# Designing a nanobody against Roseiarcus CusF

The target was CusF, a copper/silver efflux protein from Roseiarcus, or possibly one domain of it.

Target sequence: MRRLRPVAMAIVALGLATSLAGGQEATSGIFAGHGRVEAVAPGTGALTIVHDDIEGFMPAMEMMYKVKTPDLSRDLRPGDAIDFKIDASTYTVIQVTRVLGAK

Starting nanobody: EVQLVESGGGLVQAGGSLRLSCAASGSTFSTSTLGWYRQAPGKQRVVVASISSRGRAFYSNSVKGRFTISRDNAKNTVYLQMNSLKPEDTAVYYCWLNDVGFNQYWGQGTQVTVSS

This is the structural model for those sequences.
Amino acid sequence: MRRLRPVAMAIVALGLATSLAGGQEATSGIFAGHGRVEAVAPGTGALTIVHDDIEGFMPAMEMMYKVKTPDLSRDLRPGDAIDFKIDASTYTVIQVTRVLGAK
Amino acid sequence: EVQLVESGGGLVQAGGSLRLSCAASGSTFSTSTLGWYRQAPGKQRVVVASISSRGRAFYSNSVKGRFTISRDNAKNTVYLQMNSLKPEDTAVYYCWLNDVGFNQYWGQGTQVTVSS
């Protein structure tokens, strides 16, 4: 006497080929950056930053990032020097501080 | 909806040159940051070069002085001129676009193989 539930073994083909269509890159973690604000988007507060190398994440470049909440960038203006933290998996600034006296 | 199509890859002798092109559709190309990444066999995908909507270019240290990124907004196309190629430049090269909506898009890649 035996239980013959051949059951569900046919579901083995669940995406064994984890090939990335379009070659997506997955970087995760929180990274610290330094840069200068180029623009603050109205409404969303998104930051365009010319930043230095962000070790382990991104080289020096000009790039637009989301902000976790719009109040993070509320008092920032083009030309401000900033230190910031980015969630690399979402390209989102989660912390930002204006660097006083820097140019 | 956004599509990026790379072309210009191939087999080339060390010391040679190639020019990669990436045609974009379905995006607001002129306001986007464009870039080139590469992935060598068994390695992570890494940035090679980027160019902002204002035309400011950035390069990884391994390609500075040899590669030039450029953009033609009228043709919605970004280019990578690769000179003085080395076997270490062998990789799949991917076009990348970051739009004003914070979306990142990738092409399917084009193989570059540099033989000695």
């Amino acid at each position: 006497m035996r239980r013959l539930r051949p059951v569900a073994m046919a579901i083995v083909a669940l995406g064994l080929a984890t090939s990335l269509a379009g070659g997506q890159e997955a970087t995760s973690g929180i990274f610290a950056g330094h840069g200068r604000v180029e623009a603050v988007a109205p409404g969303t507060g998104a930051l365009t930053i010319v930043h230095d190398d962000i070790e382990g994440f991104m080289p020096a470049m000009e790039m637009m990032y989301k902000v976790k909440t719009p109040d993070l960038s509320r008092d920032l203006r083009p030309g401000d020097a900033i230190d910031f933290k980015i969630d690399a998996s979402t390209y989102t600034v989660i912390q930002v501080t204006r660097v006083l006296g820097a140019k | 909806e956004v599509q990026l199509v790379e072309s210009g890859g191939g087999l080339v002798q060390a010391g040679g040159s190639l020019r990669l092109s990436c045609a974009a559709s379905g995006s607001t190309f002129s306001t986007s940051t464009l870039g080139w990444y590469r992935q060598a066999p068994g390695k992570q995908r890494v940035v090679v070069a980027s160019i902002s909507s204002r035309g400011r270019a950035f390069y990884s240290n391994s390609v500075k002085g040899r590669f030039t990124i450029s953009r033609d907004n009228a043709k919605n196309t970004v280019y990578l001129q690769m000179n003085s190629l080395k076997p270490e430049d062998t990789a799949v090269y991917y076009c990348w676009l970051n739009d004003v909506g914070f979306n990142q898009y990738w092409g399917q890649g084009t193989q570059v193989t540099v033989s000695s």

The site lay mostly on strands, around the methionine-rich stretch from CusF M61 to K66, and included the acidic E38 and E62 and the aromatic Y91. All structures and binding outcomes here were predicted, and none was measured. Residues are numbered sequentially along each chain, not by an antibody scheme. Each candidate was compared with its parent, the best design at that point.

## 1. Position 102

Changing F to G at position 102, in CDR3, made the modelled interaction much stronger. The phenylalanine had rested against CusF A46, M64, Y65 and K66, which glycine only grazed. The nanobody shifted, bringing its V47 onto target M61, N98 onto target M64 and N103 into a hydrogen bond with target K66, while R56 lost its salt bridge to target E62. The ring had probably obstructed a better overall fit. This candidate became the parent.

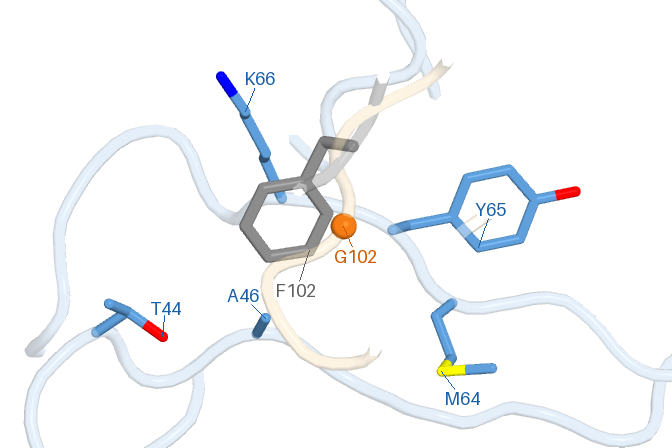
F to G at position 102, with the old side chain gray, the new residue orange and CusF T44, A46, M64, Y65 and K66 blue. Here and below, any dashes link polar atoms that lie close in one sampled model; only those that persist from model to model count as bonds in the text.

## 2. Position 31

With T to L at position 31, in CDR1, the modelled interaction was essentially unchanged. Both residues only brushed CusF M64. Nanobody R56 regained its salt bridge to target E62 without evident benefit, and the parent was kept.

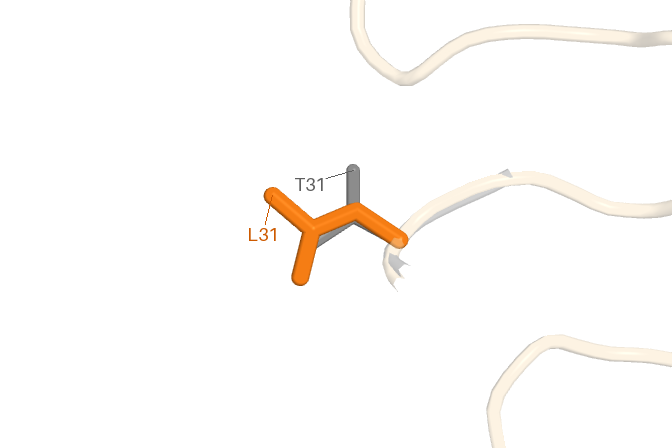
T to L at position 31, with the old binder laid onto the new pose and no CusF residue near enough to draw.

## 3. Position 32

Substituting S to G at position 32, also in CDR1, left the modelled interaction about level. Either residue made only marginal contact with CusF M64, suggesting that the hydroxyl contributed little. The parent stayed.

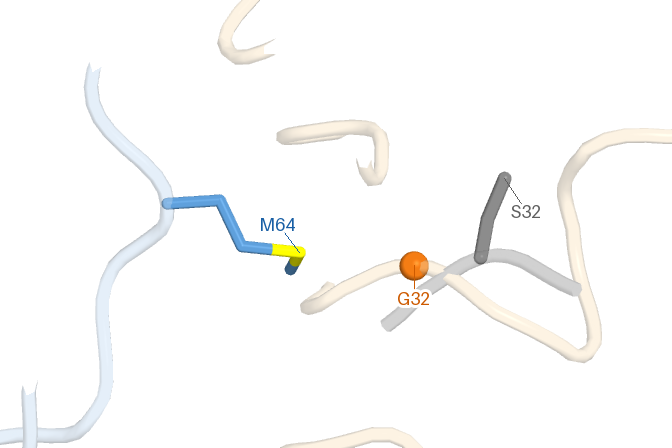
S to G at position 32, beside CusF M64.

## 4. Position 99

The modelled interaction weakened with D to E at position 99, in CDR3. Both acids merely skimmed CusF M64, and nanobody R56 gained a salt bridge to target E62, so the contacts did not explain the decline. The substitution was dropped.

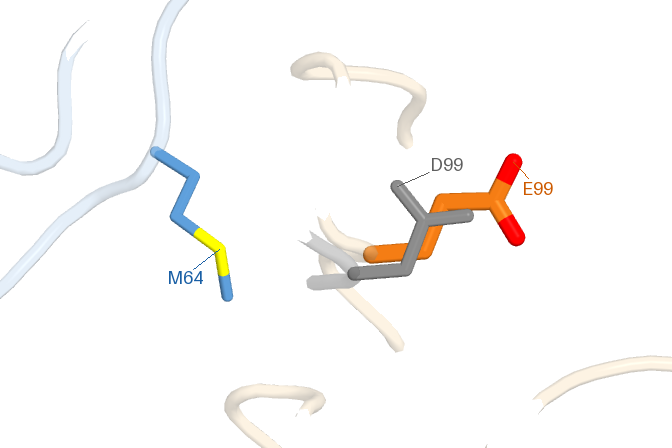
D to E at position 99, beside CusF M64.

## 5. Positions 50, 52 and 98

Together, S to T at position 50, S to N at position 52 and N to R at position 98 made the modelled interaction much weaker. In the parent, S50 and S52 of CDR2 lightly touched CusF M61 and E62, respectively, while N98 of CDR3 lay against target M64 and hydrogen-bonded to its backbone. The candidate could not be placed reliably and was discarded. Arginine may have been too long for that backbone bond, but its effect was not isolated.

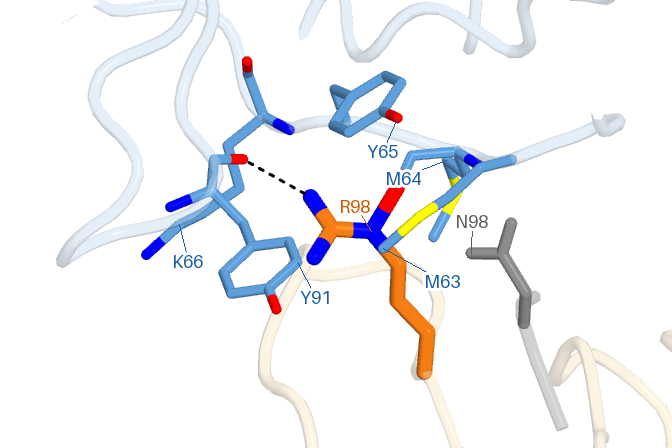
N to R at position 98, with CusF M63, M64, Y65, K66 and Y91.

## 6. Positions 50, 103 and 104

Combining S to R at position 50, N to R at position 103 and Q to Y at position 104 greatly weakened the modelled interaction. In the parent's CDR3, N103 hydrogen-bonded to CusF K66, and Q104 bonded to the target's M64 backbone and leaned on its Y91. No dependable pose emerged. Crowding, or repulsion between the new R103 and target K66, was plausible but unproven. The parent was retained.

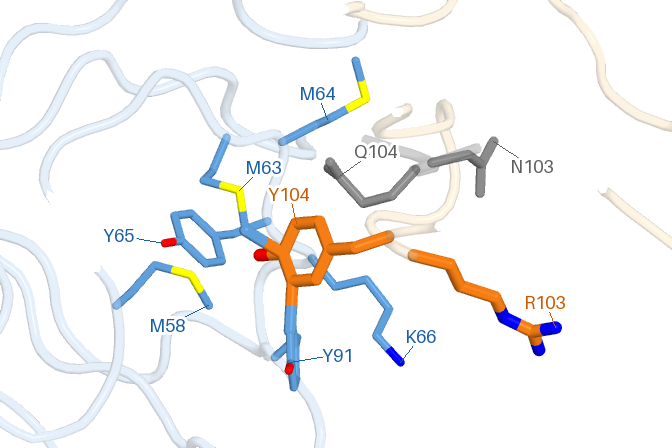
Q to Y at position 104 and N to R at position 103, with CusF residues including M64, K66 and Y91.

## 7. Position 33

A stronger modelled interaction followed T to I at position 33, in CDR1. Threonine had scarcely reached CusF E62 and M64, whereas isoleucine settled against E62, M63 and M64. Its larger, nonpolar side chain probably suited this methionine-rich strand. The new parent carried I33 and G102.

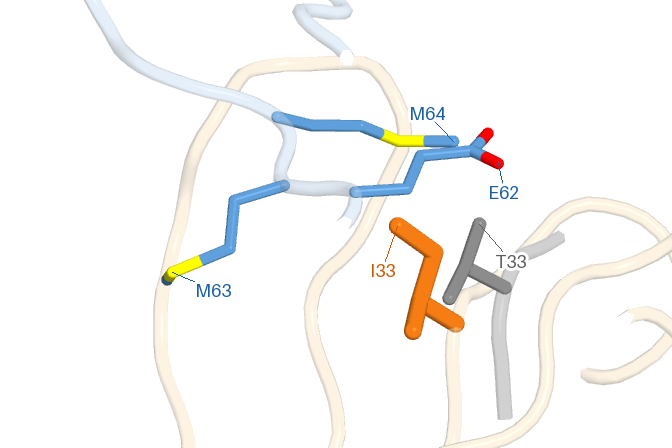
T to I at position 33, with CusF E62, M63 and M64.

## 8. Position 102

Reverting G to F at position 102 made the modelled interaction far weaker. Glycine had just skirted CusF A46, M64, Y65 and K66, and with the ring restored the pose became uncertain. This supported the idea that phenylalanine obstructed the fit, and G102 stayed.

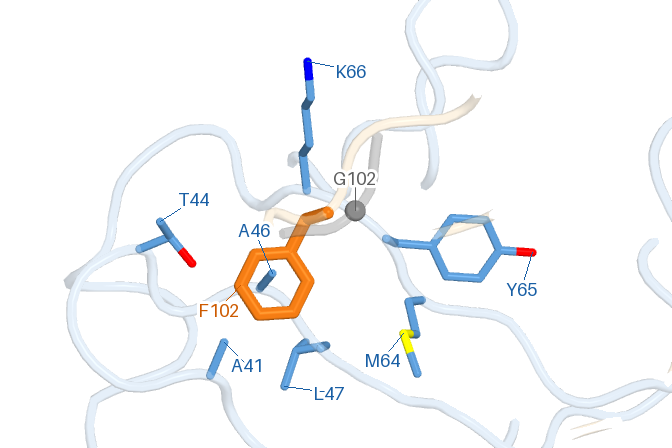
G to F at position 102, laid onto the earlier design's pose, with CusF residues including A46, M64, Y65 and K66.

## 9. Position 52

The modelled interaction held steady after S to G at position 52, in CDR2. Contact with CusF E62 remained faint. The pose moved, with nanobody R56 meeting target V50 and framework W106 leaving target Y91, changes that may have offset each other. The parent was unchanged.

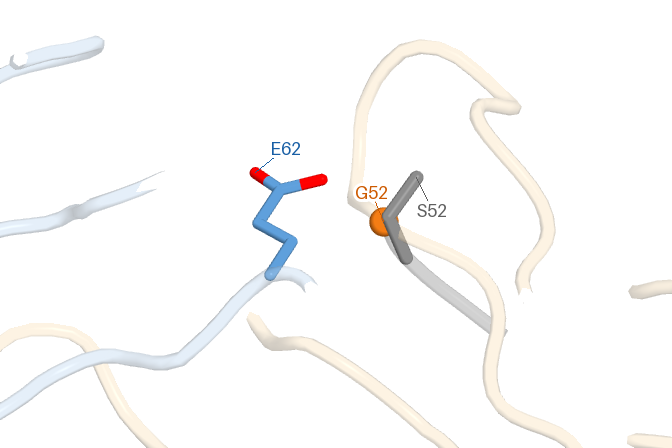
S to G at position 52, beside CusF E62.

## 10. Position 98

Changing N to D at position 98 sharply weakened the modelled interaction. Aspartate kept both the packing and the backbone hydrogen bond with CusF M64. Target K66 bonded to the nanobody's G102 backbone instead of N103, and W106 lost contact with target Y91. These shifts did not clearly explain so large a decline, but burying a charge among methionines may have been costly. N98 was kept.

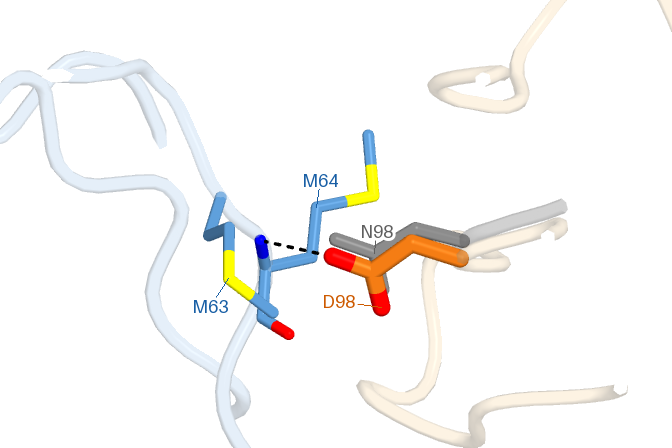
N to D at position 98, with CusF M63 and M64.

## 11. Positions 52, 58 and 104

Combining S to T at position 52, F to Y at position 58 and Q to N at position 104 strengthened the modelled interaction. In CDR2, T52 pressed against CusF E62, which serine had hardly reached, and the ring at 58 moved from target P59, A60 and M61 to M61 and E62. In CDR3, the shorter N104 stayed on target Y91 but lacked the bond to the M64 backbone. Nanobody V47 also gained target M58, and N98 gained target M63. Closer packing may have outweighed the lost bond, though no single substitution could be credited. All three entered the parent.

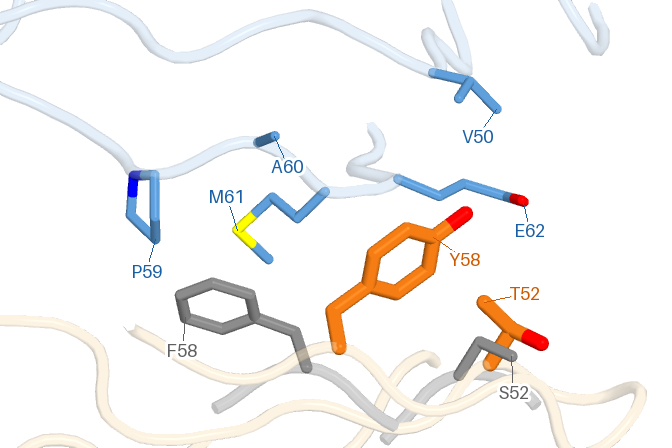
F to Y at position 58 and S to T at position 52, with CusF V50, P59, A60, M61 and E62.

## 12. Position 102

Substituting G to P at position 102 made little difference to the modelled interaction. Proline sat more closely against CusF A46, M64, Y65 and K66, but nanobody N103 lost its hydrogen bond to target K66. Gain and loss perhaps cancelled, and the parent kept glycine.

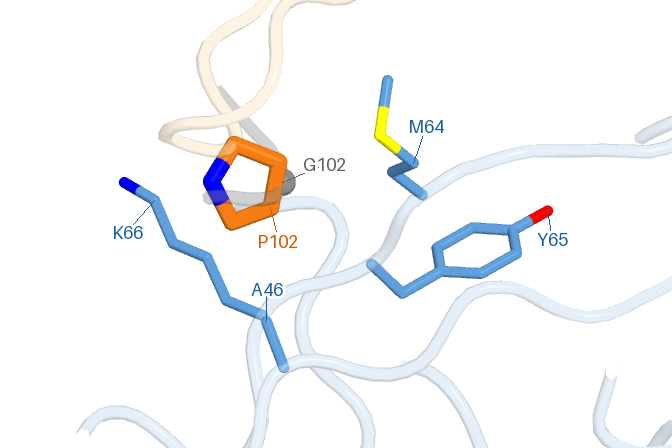
G to P at position 102, with CusF A46, M64, Y65 and K66.

## 13. Positions 52, 58 and 102

With T to K at position 52, Y to L at position 58 and G to R at position 102, the modelled interaction became much weaker. The parent's T52 and Y58 had together covered CusF M61 and E62, but this candidate had no trustworthy pose and was set aside. Losing the aromatic ring or adding long, charged side chains could have been responsible.

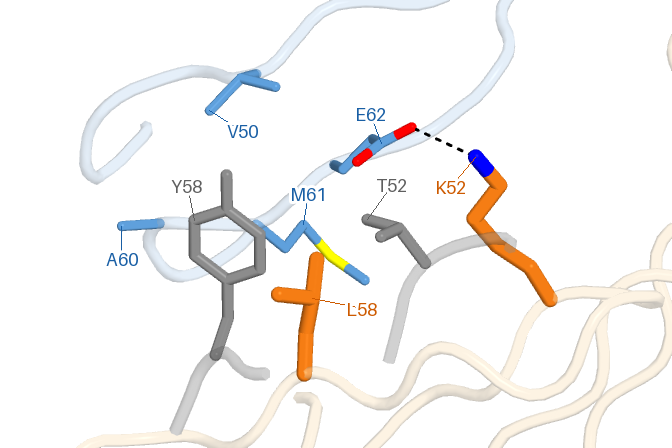
Y to L at position 58 and T to K at position 52, with CusF V50, A60, M61 and E62.

## 14. Position 33

A weaker modelled interaction resulted from I to R at position 33. Arginine still lay against CusF E62 and M63 but lost M64, and formed no salt bridge with E62. Nanobody V100 also left target M64, and N104 left target Y91. A nonpolar residue seemed the better match, and I33 remained.

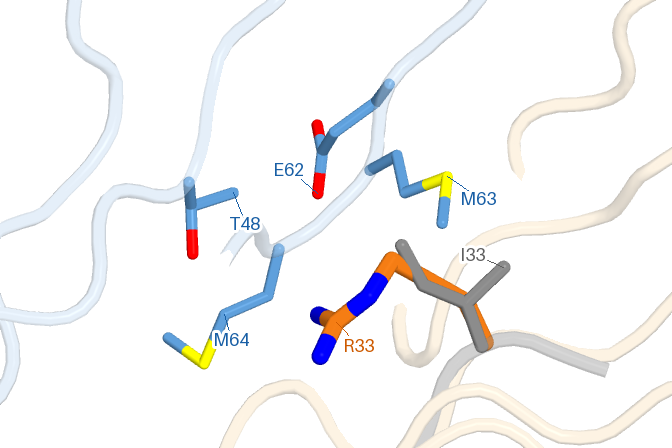
I to R at position 33, with CusF T48, E62, M63 and M64.

## 15. Position 98

After N to S at position 98, the modelled interaction was far weaker. Asparagine had nestled against CusF M63 and M64 and bonded to the M64 backbone, and serine was apparently too short to do either. A new hydrogen bond from nanobody Y37 to target Y91 did not compensate, so the parent stood.

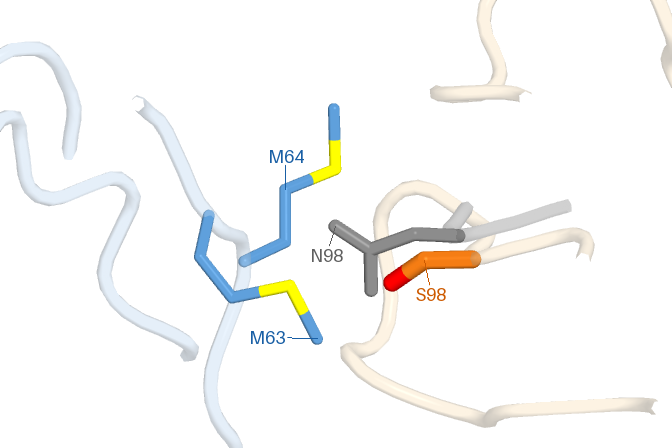
N to S at position 98, with CusF M63 and M64.

## 16. Position 102

Changing G to N at position 102 greatly weakened the modelled interaction. Glycine's glancing contacts with CusF A46, M64, Y65 and K66 gave way to an unreliable pose. Since proline was tolerated and phenylalanine was not, the position seemed to lack room for a projecting side chain. The substitution was not kept.

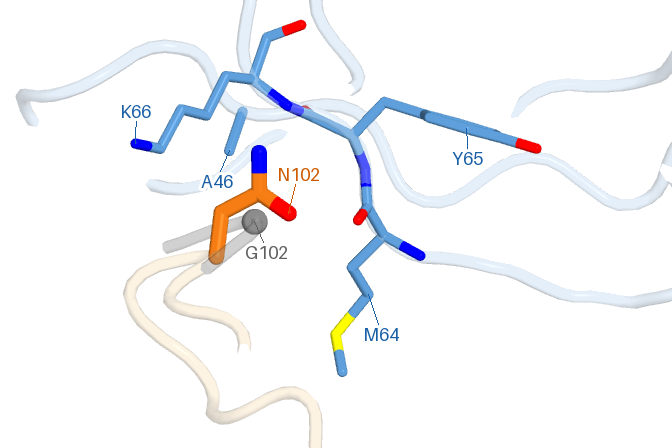
G to N at position 102, laid onto the earlier design's pose, with CusF A46, M64, Y65 and K66.

## The final design and what the predictions favored

Candidate 11 was the best overall, differing from the start by I33, T52, Y58, G102 and N104. Its modelled interaction was much stronger than the starting design's, and its interface was predicted with confidence.

Final nanobody: EVQLVESGGGLVQAGGSLRLSCAASGSTFSTSILGWYRQAPGKQRVVVASITSRGRAYYSNSVKGRFTISRDNAKNTVYLQMNSLKPEDTAVYYCWLNDVGGNNYWGQGTQVTVSS

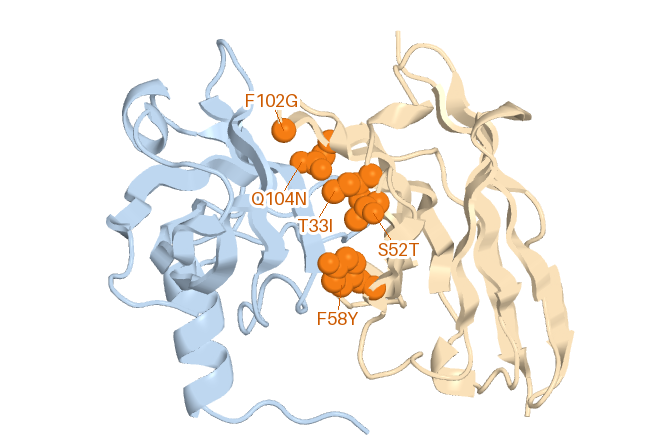
The final complex, with CusF pale blue, the nanobody pale orange and side chains that differ from the start as orange spheres.

The predictions favored a binder that covered CusF M61 to M64 with nonpolar and aromatic side chains, supplied by I33, V47, Y58, W96 and V100. They also favored asparagine at 98, neutral yet long enough to bond to the target's M64 backbone, and glycine at 102, with proline about equal. Around this core, nanobody R54 formed a salt bridge with target E38, N103 hydrogen-bonded to target K66, and N104 and W106 rested on target Y91. T52, Y58 and N104 were supported only as a set, and positions 47, 54, 96, 100 and 106 were never varied.

Single substitutions at 31, 32 and 52 offered no predicted gain. The predictions argued against projecting side chains at 102, aspartate or serine at 98, glutamate at 99 and arginine at 33, and every combination that added long, positively charged residues fared much worse.